# Swaps in a minibinder against a response regulatory domain

The target is a response regulatory domain-containing protein from Pseudomonadota.

Target sequence: MTSASEAPVKPVILLVDDAPENLFLISSLLKDSYRVKAATGGTRALEILGNSPDVGLILLDVMMPVMDGYQVLQAIKDNPLTRDIPVIFLTALGEGSDTAHGLSLGAVDYLSKPVDAPMLLQRVSQHLRRQSSAA

Starting binder: SREELERRVLRYLRNPADPDELRELARSLPDESLVRLAREHSEEIARFLERYAGADGDPIAEIFDFFAAAFRRAQ

The two are predicted to dock like this:
Amino acid sequence: MTSASEAPVKPVILLVDDAPENLFLISSLLKDSYRVKAATGGTRALEILGNSPDVGLILLDVMMPVMDGYQVLQAIKDNPLTRDIPVIFLTALGEGSDTAHGLSLGAVDYLSKPVDAPMLLQRVSQHLRRQSSAA
Amino acid sequence: SREELERRVLRYLRNPADPDELRELARSLPDESLVRLAREHSEEIARFLERYAGADGDPIAEIFDFFAAAFRRAQ
């Protein structure tokens, strides 16, 4: 059925960052175009992914206590249900050497903090989950 | 008191019922209180965001703008 009752659903972004300022600021940039789910740490992020098959992209902070972003990424890639979800790392300025490590683990991109709104929106739209056949 | 207002914000975030109440409470608190509250209760904030961020047409979602503005001013 092609009527208005089948309005498009906003893509879902999972934002993982232990700092509430980043959760609020980045969510406010995304919420007009996307649905945003938020986690303050890696354990909660993995719980959300287990219960939310509709997550189409993950924004993942590298530096978090207890479980850092690299550990979260590895858990995502080890799980067949989540390994195809694109992950963009959020990194502090000057962390260029960490880029190779994240790419070797399967991240699709990096964005530096503080995030630039046009760049964030452009990169998120570029990497949003597509059919697996597009590979 | 400020402490009482902060407790009301936390109570509302756990069980939001009236967006005008949350807006009034957020306006009644200085930026420093909103920032401190968010930092001290980040898991409650994250659960609130999880439920309401990007929800179409939900007036409760505008609370993000109050907190985001407070953080922007506080740097």

All structures and binding outcomes here are computed, not measured.

## E50R and G54N

Is a colleague right to expect weaker binding from this candidate than from the starting design?

Yes, predicted binding is weaker. Binder E50 originally forms a salt bridge with target R44, while binder G54 only grazes the surface. Arginine may repel R44, but the candidate has no reliable pose to check.

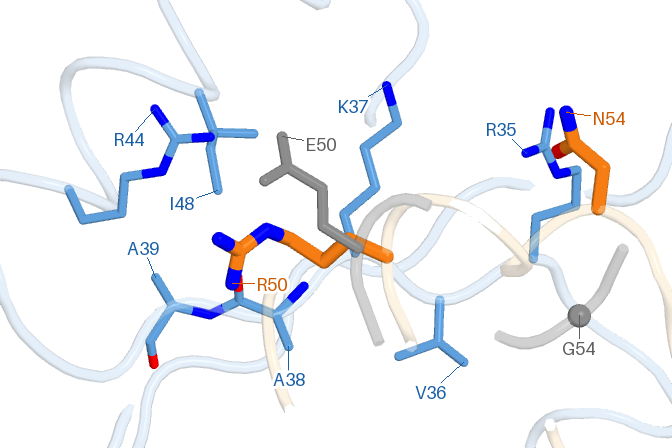
E50R and G54N overlaid on the earlier pose, with old side chains gray, new ones orange and target residues, including V36 and R44, blue. These views use one predicted model apiece and draw its polar contacts as dashes; the text follows the consensus of the predictions, so the two can differ.

## E50R, R51E and D65I

With these swaps, how would the binder fare against the current lead, still the starting design?

Likely worse. The swaps remove the acids that pair with target R44 and K31; binder R51 has no stable contact to lose. The missing salt bridges may matter, though the new pose is uncertain.

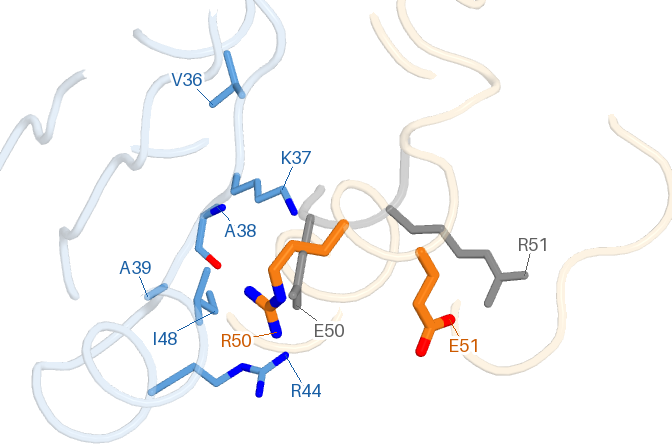
E50R and R51E overlaid near target K37 and R44.

## A38R, R39W and E50D

True or false: this candidate and the current lead have similar predicted binding?

False; it is predicted to bind worse. In the lead, binder A38 and R39 rest against target P20, and R39 pairs with target E21. Bulkier residues might crowd that patch, but no dependable pose emerges.

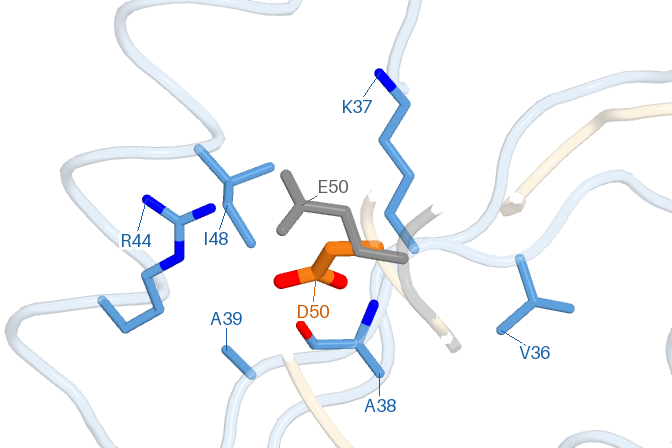
E50D overlaid near target A38 and R44.

## I45K, A46M and A53F

A colleague expects these swaps to weaken binding. Do you agree?

The prediction agrees. The lead's I45 touches target F24, and its A53 touches target V36. A charge beside F24 or the added bulk could be unfavorable, though the new contacts are unknown.

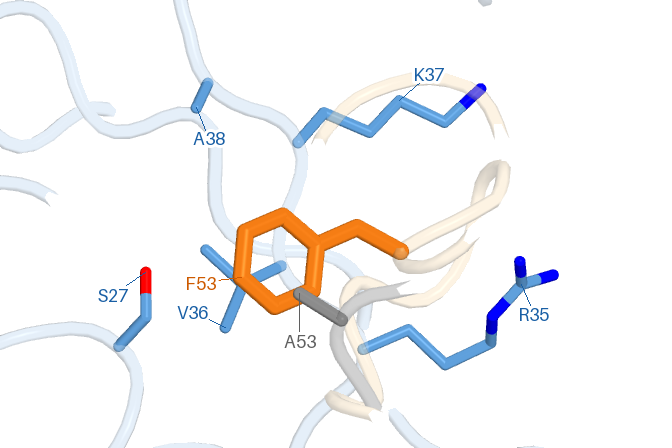
A53F overlaid near target S27 and V36.

## R39I and F64K

How would a binder carrying this pair compare with the current lead?

It is predicted to fare far worse, with no trustworthy pose. R39I removes the charge that pairs with target E21, and F64K replaces a ring lying against target F24 with a charged chain. Either could be costly.

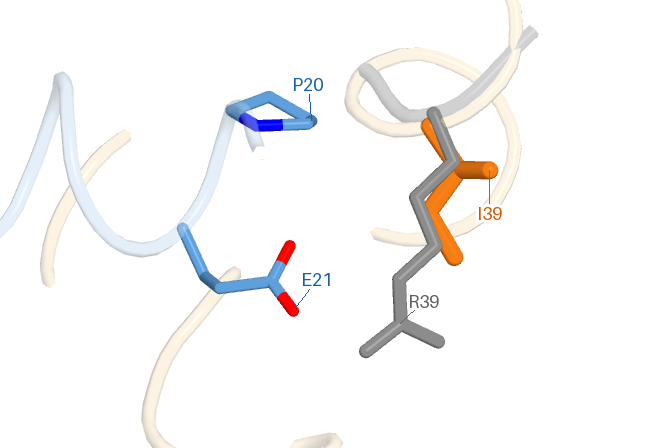
R39I overlaid near target P20 and E21.

## R39M, A53V and A68H

These swaps leave predicted binding about the same. True or false?

False; modelled binding declines and the pose is unresolved. The partner of target E21 again disappears, while larger residues replace binder alanines that meet target V36, F24 and L25, possibly crowding them.

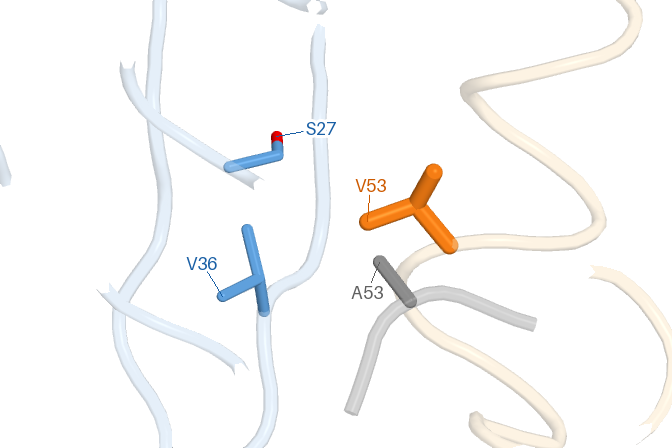
A53V beside target S27 and V36.

## A46E, D56N and F64Y

Is this candidate predicted to trail the current lead, as a colleague suspects?

No, computed binding is comparable, and the lead stays. Unlike the barely engaged alanine, binder E46 hydrogen-bonds to target T40 and forms a salt bridge with target R44. Binder Y64 keeps target F24 and adds S27 and K31, but binder N56 loses the bridge to target K10. Gains and losses may cancel.

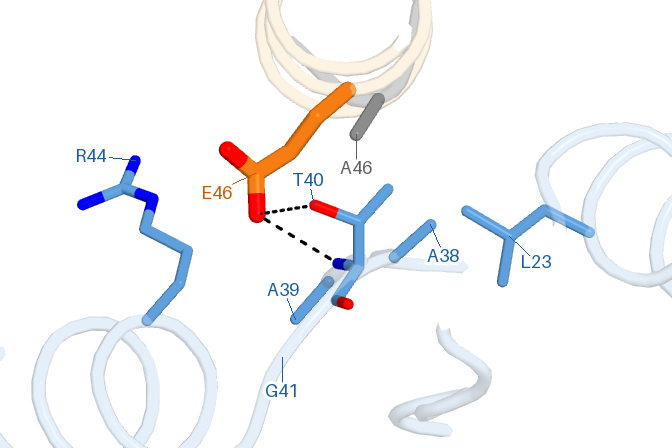
A46E beside target A39, T40 and R44.

## L49V and F66A

Were the binder to carry these swaps, how would it fare?

It is predicted to bind better and becomes the current lead. Binder V49 keeps leucine's contacts with target F24 and A38 but loses L23, while binder F64 gains target S27 and S28. Binder position 66 makes no lasting contact either way. The smaller valine may let neighbors settle closer, but neither swap is tested alone.

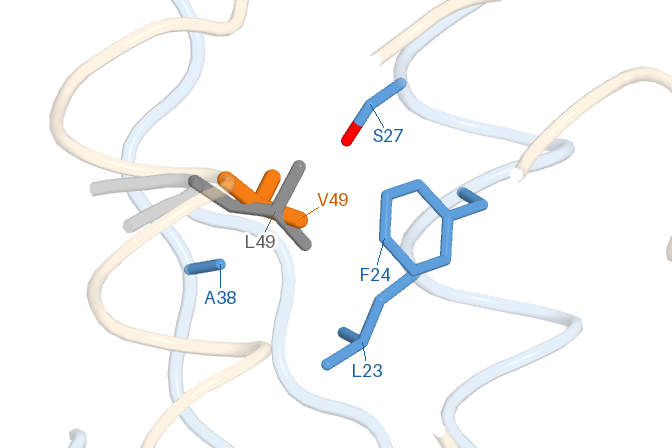
L49V among target L23, F24 and A38.

## E50D, G54S and I63V

True or false: this candidate is expected to match the current lead?

False; predicted binding is worse. Binder E50 reaches target K37 and R44, whereas the shorter D50 merely brushes target A38. Binder F64 also loses target S28 and K31. The other swapped positions make no stable contact, so lost reach is a plausible cause in this pose.

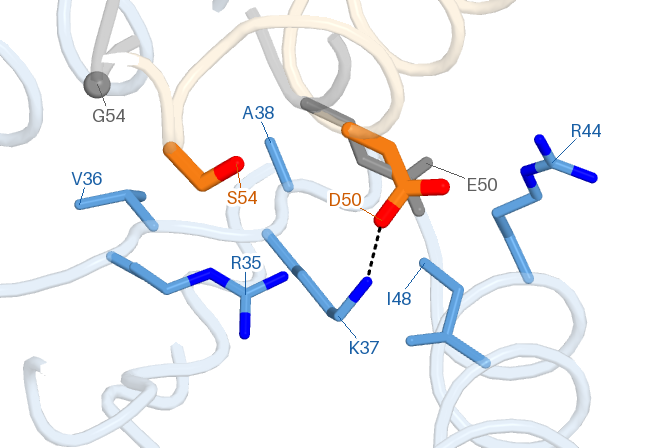
E50D and G54S near target K37, A38 and R44.

## F71L and Q75Y

A colleague predicts poorer binding with this pair. Is that so?

Yes, computed binding falls. Binder F71 spans target P20, E21, F24 and L25, while leucine retains only E21 and F24. Binder Y75 gains target P114, perhaps too little to replace the ring's broad coverage.

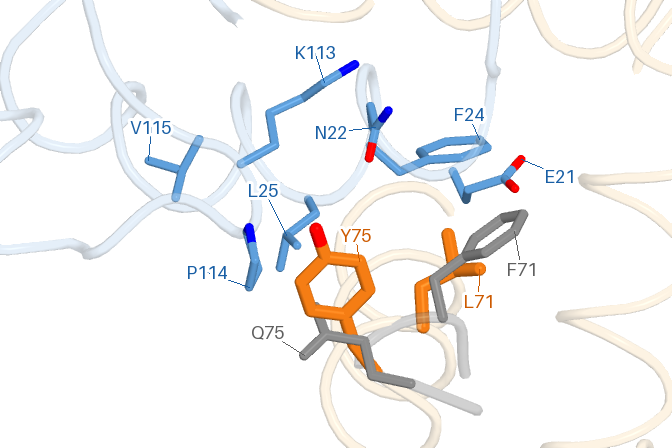
F71L and Q75Y near target F24, L25 and P114.

## S42E, G54S and D56E

How would this candidate fare against the current lead?

Worse, by prediction. Binder E42 gains contact with target P20, and binder S54 only skims target R35 and V36. Binder E56 loses aspartate's salt bridge to target K10, suggesting that geometry matters as well as charge.

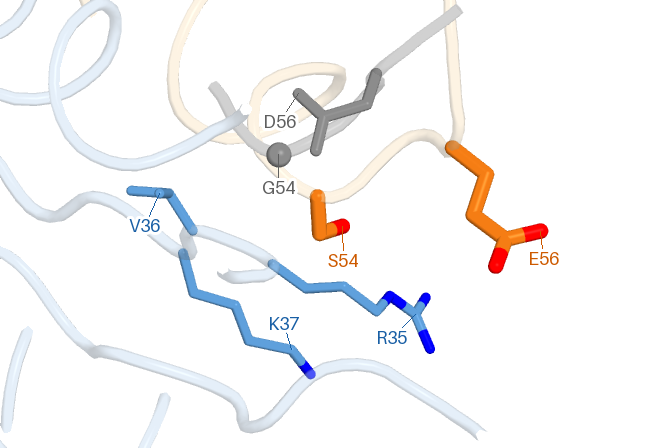
G54S and D56E near target R35 and V36, with the old binder overlaid.

## I45A, A46G and E50D

This candidate and the current lead are predicted to bind about equally. True or false?

False; it is predicted to bind far better and takes the lead. The pose shifts: binder position 45 moves from target F24 to P20, and binder Y52 hydrogen-bonds to the backbone of target V36. Binder D50 trades the salt bridge with target R44 for hydrogen bonds to target T40 and, through its own backbone, R44.

Smaller residues at binder positions 45 and 46 may let the helix reseat so that aspartate can reach. That would fit E50D's appearance in earlier losing candidates, although no single swap can take the credit.

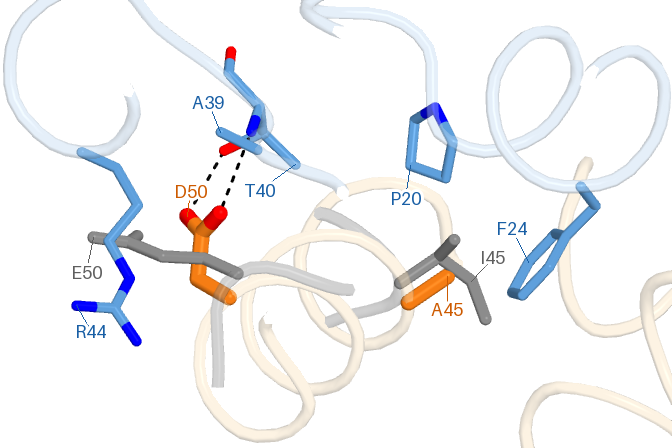
E50D and I45A near target P20, T40 and R44, with the old binder overlaid.

## S42E, F48I and G54S

Would you side with a colleague who expects weaker binding here?

No, modelled binding improves, and all three swaps carry forward. The pose shifts again, engaging positions that had little or no contact. Binder E42 meets target T40, binder I48 meets target F24, and binder S54 lies against target R35 while hydrogen-bonding to the V36 backbone. S42E and G54S also appear in an earlier loser, so their value probably depends on the pose and accompanying swaps.

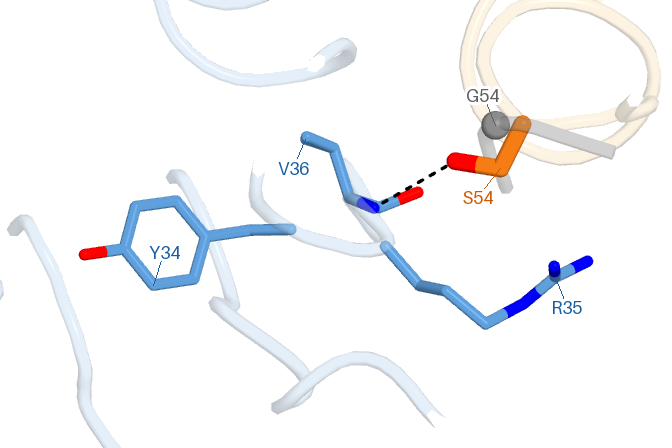
G54S near target R35 and V36, with the old binder overlaid.

## A26V, D56E and D65L

Were the current lead to take these swaps, how would it fare?

Likely far worse, with no reliable pose. Binder D56 and D65 pair with target K10 and K31, while binder A26 has no regular partner. Lengthening one acid and removing the other may break both bridges.

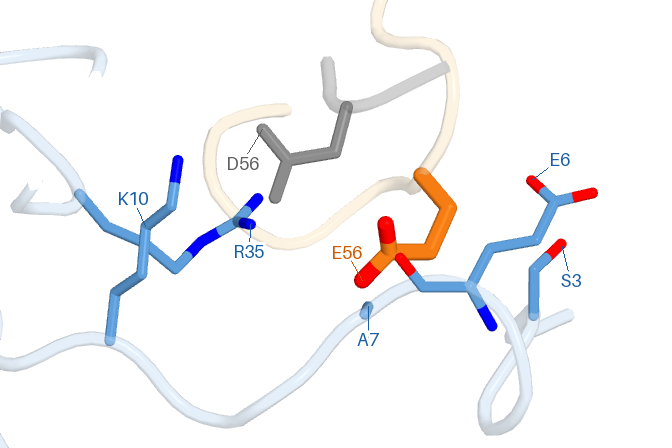
D56E overlaid near target K10 and R35.

## E42K, D50F and A53I

True or false: predicted binding holds steady with these swaps?

False; it is computed to be far worse, even though binder K42 pairs with target D18. Binder F50 touches target I48 but gives up the hydrogen bond to the backbone of target A38. The binder's loop also loses target R35 and K10. These losses may outweigh the new contacts.

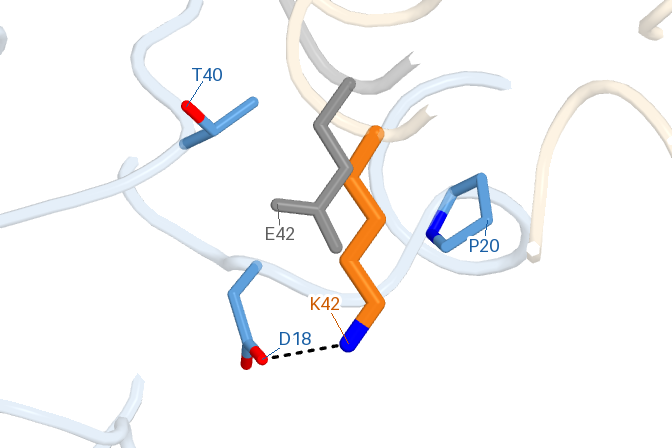
E42K beside target D18, P20 and T40.

## E42F, A53F and F71I

Is a colleague justified in expecting this candidate to bind less well?

Yes, predicted binding is far weaker. Binder F42 adds target P20, and binder F53 spreads across target S27, K31, R35 and V36. However, binder I71 and R39 lose P20, S54 loses its packing against target R35, and D56 loses target K10. The added rings may displace useful contacts.

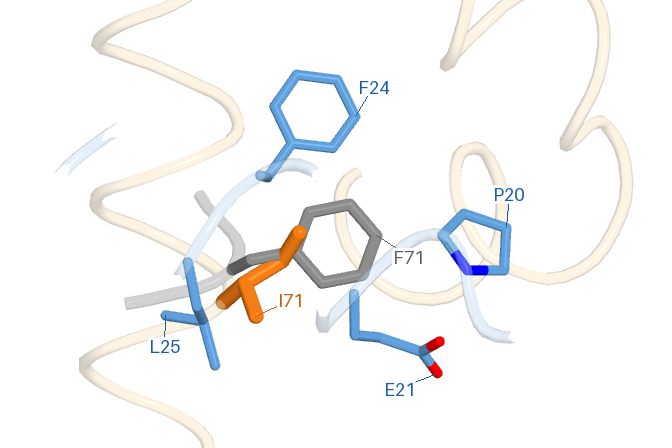
F71I beside target P20, E21, F24 and L25.

## A38S, E42Y and A68N

How would a binder with these swaps compare with the current lead?

It is expected to fare far worse. Binder A38 and A68 both graze target F24, and binder E42 rests on target T40. Polar groups near F24 or a bulky tyrosine might fit poorly, but without a credible pose the drop remains unexplained.

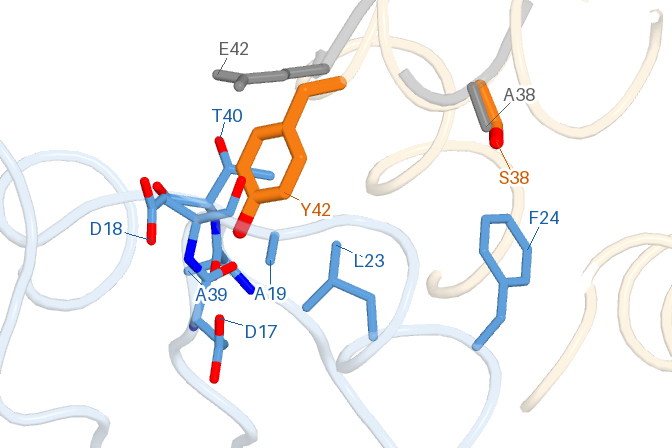
E42Y and A38S overlaid near target F24 and T40.

## What this target wants from a binder

The best design carries S42E, I45A, A46G, F48I, L49V, E50D, G54S and F66A, and is predicted to bind far better than the start.

Final binder: SREELERRVLRYLRNPADPDELRELARSLPDESLVRLAREHEEEAGRIVDRYASADGDPIAEIFDAFAAAFRRAQ

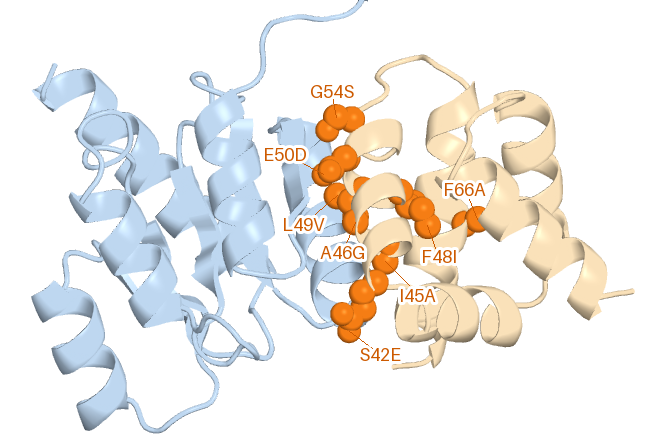
The final complex, with the target pale blue, the binder pale orange and changed side chains as orange spheres.

The predictions favor a nonpolar cradle around target F24: compact A45 and V49, branched I48, and aromatic F64, F67 and F71 on the binder. Alongside tiny G46, they favor short polar side chains at binder positions 50 and 54, which hydrogen-bond to the target strand's backbone at A38 and V36. Binder R39, D56 and D65 supply complementary charges for target E21, K10 and K31.

They disfavor combinations that strip those charges, put lysine beside target F24, replace binder F71 with an aliphatic residue, or enlarge binder A53 or A68. Because every candidate combines swaps, these preferences are inferences, and they may change when the pose shifts.